# Side chains at a nanobody's interface with a BrnT family toxin

The target was a bacterial BrnT family toxin.

Target sequence: MYYMKLAFTWDENKNASNKQKHGVSFEEASTIFNSSPLEIFEDPDHSDAEDRYIAVGFSDKARALIVVHCENNVGTEIRIISARKATNKERTEVFGG

Starting nanobody, numbered sequentially along the chain: EVQLVESGGGLVQPGGSLRLSCAASGFSMLFYSMSWVRQAPGKGLEWIGRIYPDGSTKYNPSLKSLVTISRDNSKNTLYLQMNSLRAEDTATYYCAKDKDVDADDYRGTDGLDYWGQGTTVTVSS

Predicted complex (target, then binder):
Amino acid sequence: MYYMKLAFTWDENKNASNKQKHGVSFEEASTIFNSSPLEIFEDPDHSDAEDRYIAVGFSDKARALIVVHCENNVGTEIRIISARKATNKERTEVFGG
Amino acid sequence: EVQLVESGGGLVQPGGSLRLSCAASGFSMLFYSMSWVRQAPGKGLEWIGRIYPDGSTKYNPSLKSLVTISRDNSKNTLYLQMNSLRAEDTATYYCAKDKDVDADDYRGTDGLDYWGQGTTVTVSS
């Protein structure tokens, strides 16, 4: 039996601009998908062929992040589109007090 | 399917107050900036203001004394409180969703991807 690992992809120009704008690299953003807690929400379609999602979780730097991403049909490939720190209100509303 | 449905419009006398509601479905309002926009008969769109995910607001300076934007994330509902209404405030009022979860600086109506059908407010003596 072979298990596929999560694979992460992104546009490197978007990674660079996201780091400049939000102070969050996509490398860091990817780490939320291997930790707990993690909550997933739908992000409405932007006329793309791919459905988008919002992931809320904690990175390897112990920061709560909001990560916009797409997934392939089987959920083994994640394409990161943007990432930012979660606000205190978002963290509280998603994970509770 | 994303839907935004405004309500609370109607006829109000000059000097009156009105609270508009915008019920959202198909997405969680928590992660997005939300805006109110109005259009007076025969005029262009006029951005009223925005509420950000952290709860802060930014208003069109010409309207800031008239309006207060709030939201209730547990009801997925956006509100516009309007006070001291004047005849020139007669318009169709729209709520709209910012297309990105990023908290950007003010962009007026640029970057709004889903709009409600609008609710009409008429201010008349």

All structures and binding effects here are a prediction model's presumably reasonable guesses, and none was measured.

## CDR3 and the target's basic patch

Our first candidate combined D102→E, A103→I and Y114→K in CDR3, and predicted binding improved. The longer acid at 102 kept the salt bridge to target K21 and the hydrogen bond to target H22, though it no longer packed against that ring. I103 reached target R84, where alanine had made no steady contact. K114 gave up tyrosine's hydrogen bond to the backbone of target D45 and only grazed H46.

Elsewhere, binder P53 met target E90, while binder K99 and V101 lost packing contacts. We could not credit any one substitution, and all three entered the template, the best design so far.

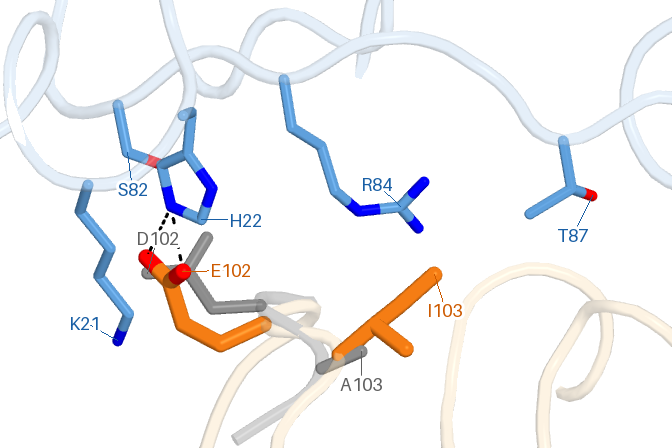
D102→E and A103→I near target K21, H22 and R84, with old side chains gray, new ones orange and target residues blue. The close-ups each come from a single predicted structure, whose polar contacts are dashed; the text goes by what most predictions agree on, which may be fewer bonds.

## CDR1 and the target's acidic residues

Next came Y32→L in CDR1, which was strongly disfavored by the calculation. Tyrosine had hydrogen-bonded to target D43. Leucine offered neither a hydroxyl nor an aromatic ring, and the nanobody could no longer be placed reliably, so either loss might have mattered.

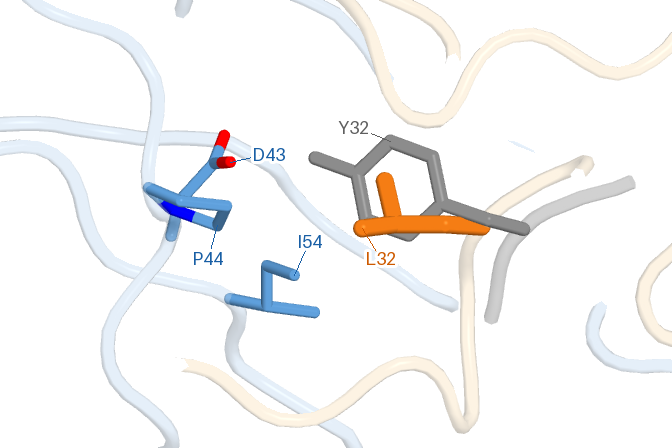
Y32→L beside target D43, P44 and I54.

With L30→N, in the same loop, predicted affinity decreased sharply. Leucine had rested against E90 and E93 on a target helix, presumably using the nonpolar stems of those glutamates. A polar amide may have suited that surface poorly, though there was no dependable pose to inspect.

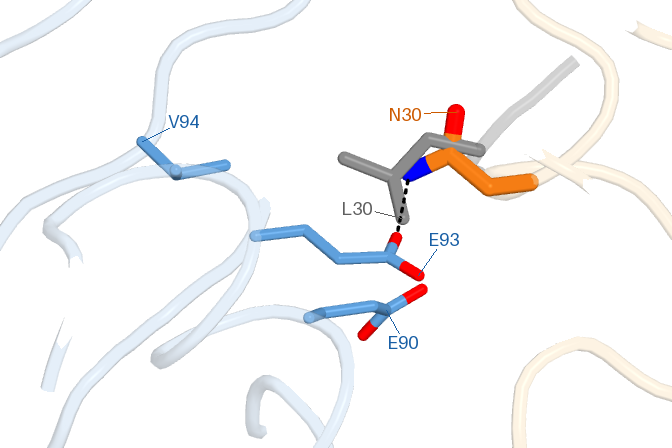
L30→N beside target E90, E93 and V94.

## Around target K21 and R84

A candidate carrying G26→S in CDR1 with E102→H and D113→L in CDR3 scored far below the template. G26 had only brushed target P44, and D113 had no steady partner, but E102 had engaged target K21 and H22. Losing that acid was a plausible cause, although the new binding geometry was uncertain and the three effects could not be separated.

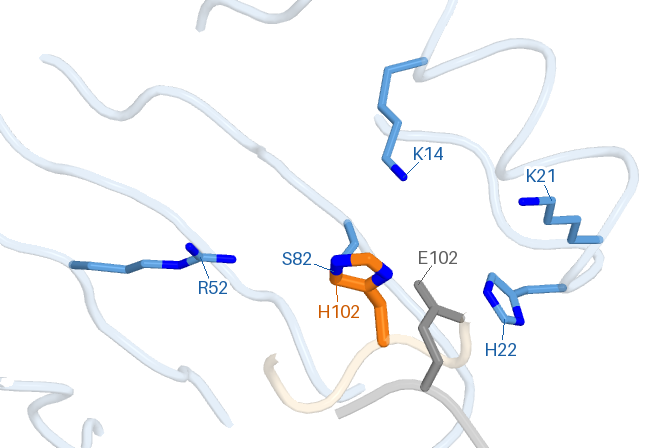
E102→H among target K14, K21, H22, R52 and S82.

I103→D was predicted to bind much more weakly. You might expect an acid to pair with target R84, yet no convincing complex emerged. Isoleucine had packed against that arginine, which suggested that nonpolar bulk served this position better than a short, charged side chain.

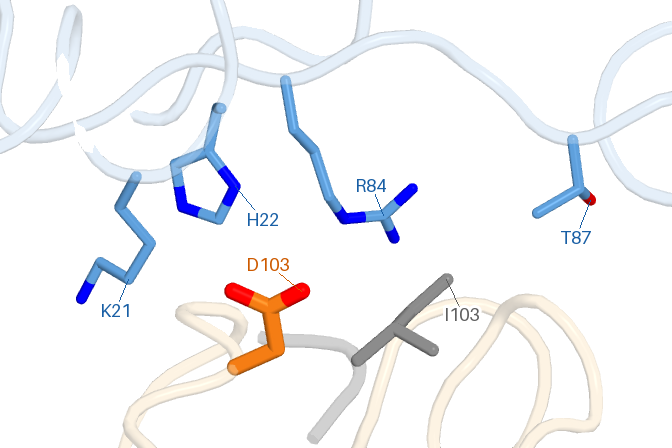
I103→D near target R84 and T87.

Farther along CDR3, R107→E was favored by the calculation and joined the template. Neither residue made a steady contact with the target, so contacts did not explain the gain. A longer-range effect of reversing the charge was one possibility.

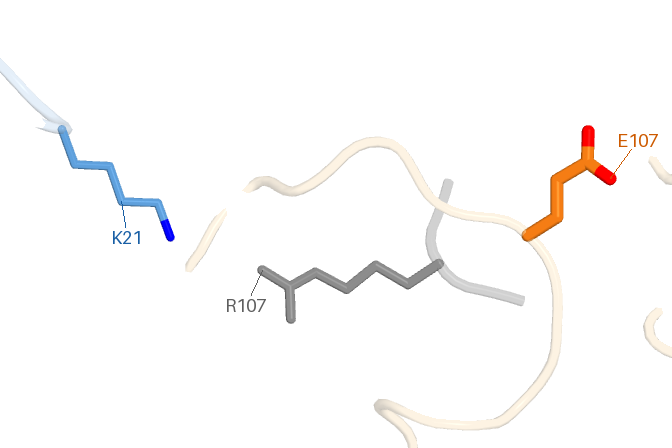
R107→E shown with target K21.

## CDR1 near target F41 and D43

Back in CDR1, Y32→D greatly reduced predicted binding and left the pose unresolved. It removed the ring and put an acid where tyrosine had hydrogen-bonded to target D43. Repulsion may have contributed, but neutral leucine had also fared badly, pointing to the missing ring as a shared cause.

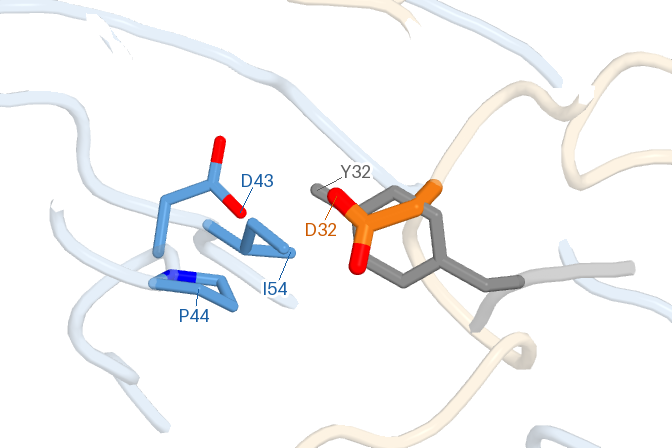
Y32→D beside target D43, P44 and I54.

S28→G left predicted binding essentially unchanged, and the template kept serine. Its glancing contact with target F41 disappeared with glycine and had apparently been worth little.

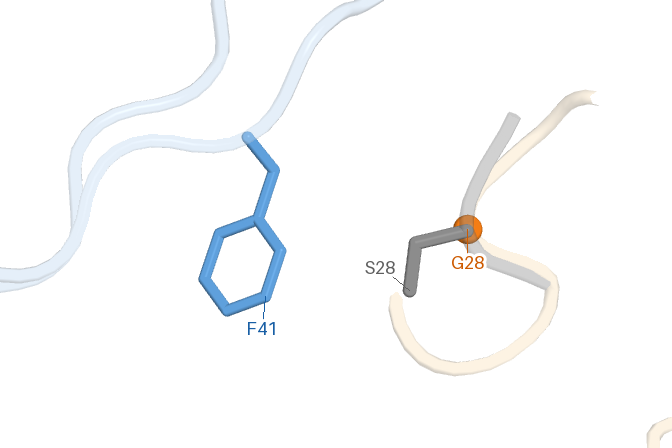
S28→G beside target F41.

## The target's charged patches and strand surface

For E102→W in CDR3, predicted affinity decreased steeply. Tryptophan lay against target H22 and S82, and binder K97 gained a salt bridge to target D45. However, glutamate's salt bridge to target K21 and hydrogen bond to H22 were gone. The new contacts seemed a poor exchange for those polar links.

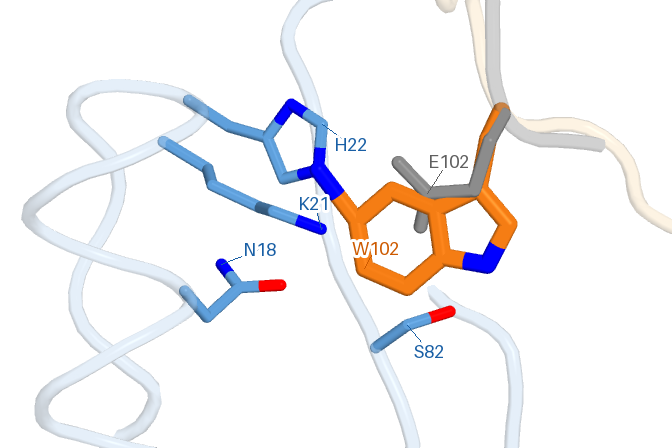
E102→W among target N18, K21, H22 and S82.

The next candidate joined L30→R and Y32→R in CDR1 with V101→I in CDR3, and it scored below the template. R30 traded leucine's packing for a salt bridge to target E93, while R32 formed one with target D43. I101 kept the backbone hydrogen bond to target R84 and added packing on I66 and V68. Binder N73 and E102 also gained contacts.

Why was that not enough? R32 sat close to the like charge of target R52, and this repulsion, or the loss of the leucine and the aromatic ring, may have outweighed the gains.

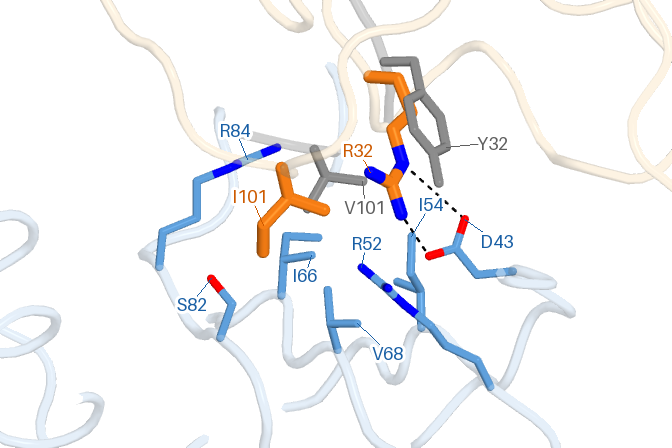
V101→I and Y32→R near target D43, R52, I66, V68 and R84.

## CDR1 and the hydrophobic patch

Y32→F scored about level with the template and was not carried forward. Phenylalanine lost the hydrogen bond to target D43 but settled against target I54. Set beside leucine and aspartate, it suggested that the ring mattered more than the hydroxyl.

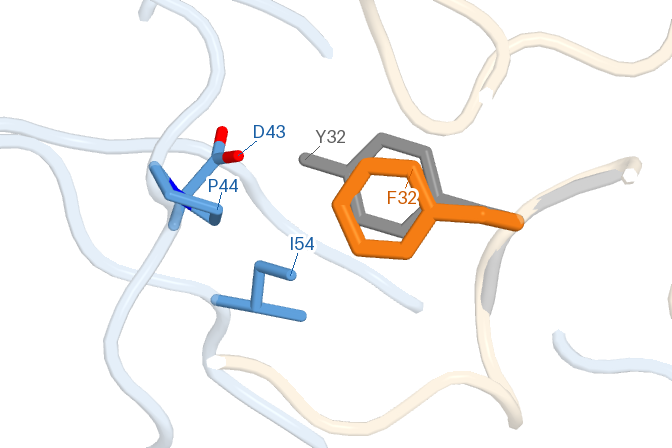
Y32→F beside target D43, P44 and I54.

Next door, F31→S was heavily disfavored by the calculation. Phenylalanine had nestled among target F41, I54, V56 and I66 on the strands and E90 and V94 on a helix, with a backbone hydrogen bond to target R84. The serine variant had no trustworthy pose, probably because so small and polar a side chain could not fill this largely hydrophobic site.

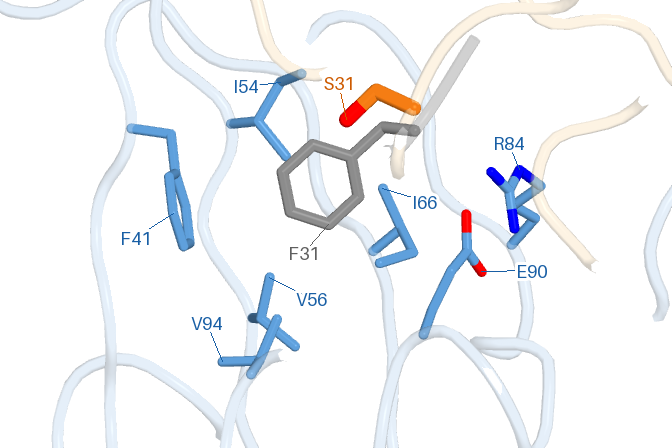
F31→S laid onto the template's pose, among target F41, I54, V56, I66, E90 and V94.

With S28→T, the nanobody was predicted to bind more tightly, and this became the template. Serine had only skimmed target F41, whereas threonine packed against it. Its extra methyl group likely supplied the nonpolar surface needed to meet the ring.

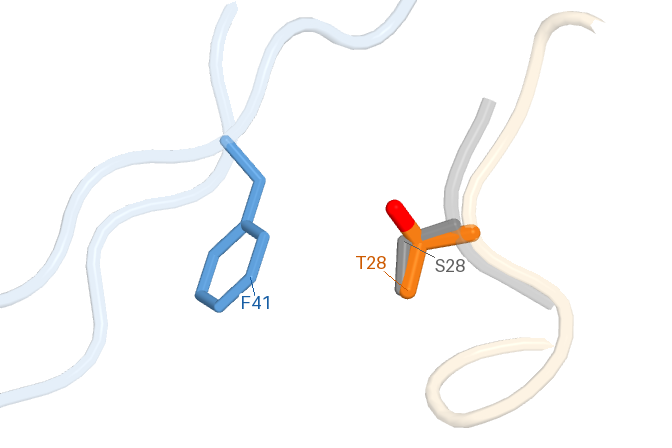
S28→T beside target F41.

## Along the target's helices

Combining L30→I in CDR1 with I103→A and D104→Y in CDR3 reduced predicted binding by a wide margin. I30 kept contact with target E93 but lost E90, and A103 no longer reached target R84. Y104 leaned on target K21 where aspartate had formed a salt bridge. Meanwhile, binder E102 gained a salt bridge to target K14 and packing on S82, but lost its hydrogen bond to H22. Any of these losses could have contributed.

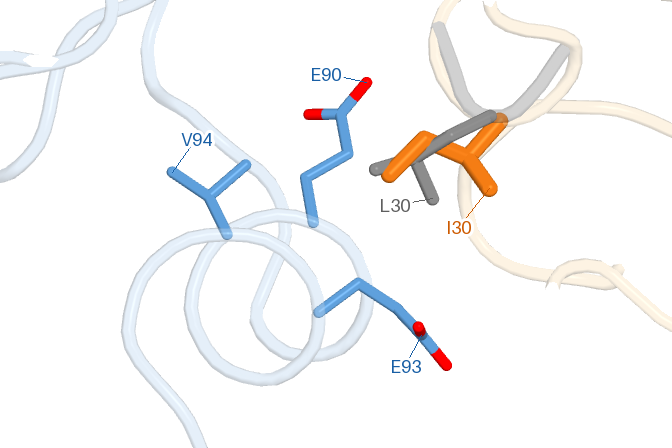
L30→I beside target E90, E93 and V94.

A candidate with E102→D, T109→L and K114→Y, all in CDR3, was predicted to bind more weakly. The shorter acid still paired with target K21, but touched H22 without the hydrogen bond. Position 109 had no steady partner either way. In this template K114 formed a salt bridge with target D45, which tyrosine exchanged for a faint contact with target H46. The two lost polar links offered a likely explanation, though neither was isolated.

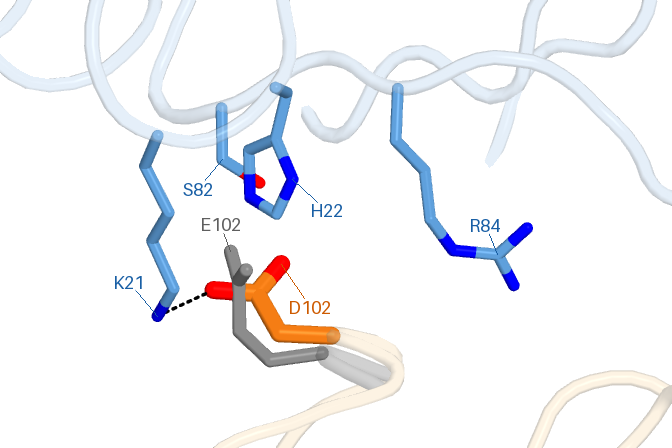
E102→D near target K21, H22, S82 and R84.

## Between target D43 and I54

Y32→F was tried again, now alongside T28, and predicted affinity hardly moved. Packing on target I54 once more replaced the hydrogen bond to target D43, and binder V101 also met I54. The trade appeared even, and the template kept tyrosine.

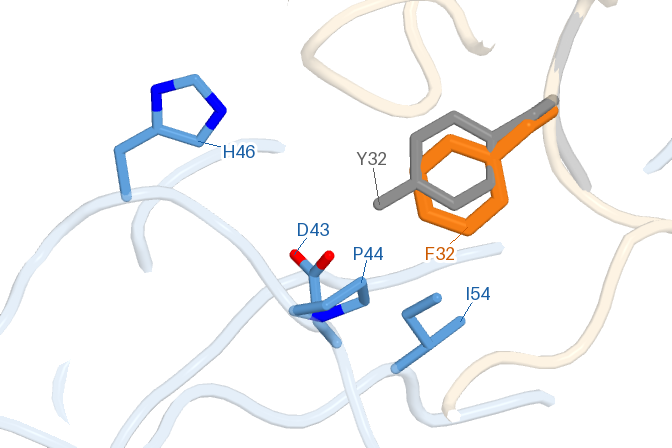
Y32→F among target D43, P44, H46 and I54.

## The whole interface

The best design carried S28→T, D102→E, A103→I, R107→E and Y114→K. It scored far above the starting nanobody, with moderate confidence in its predicted interface.

Final sequence: EVQLVESGGGLVQPGGSLRLSCAASGFTMLFYSMSWVRQAPGKGLEWIGRIYPDGSTKYNPSLKSLVTISRDNSKNTLYLQMNSLRAEDTATYYCAKDKDVEIDDYEGTDGLDKWGQGTTVTVSS

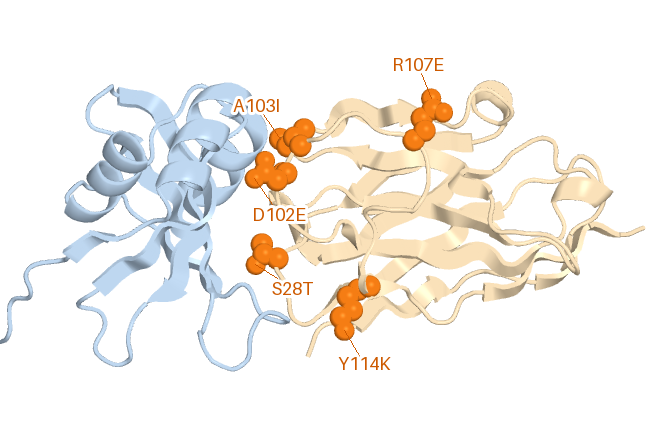
The final complex, with the target pale blue, the binder pale orange and side chains that differ from the start as orange spheres.

So what did this target want from a binder? In CDR1, the predictions favored phenylalanine at 31 in the hydrophobic patch, an aromatic ring at 32, leucine at 30 against the target helix, and threonine at 28 against target F41.

In CDR3, they favored acids at 102 and 104 facing target K21, isoleucine at 103 on target R84, and lysine at 114 near target D45, although the evidence for 104 and 114 came only from combined substitutions. Glutamate was also preferred to arginine at 107, without a steady contact.

The calculation disfavored small polar residues at 30 and 31, nonaromatic residues at 32, removing the acid at 102 and adding one at 103. New contacts did not guarantee better predicted binding when they came at the expense of this packing and charge pairing.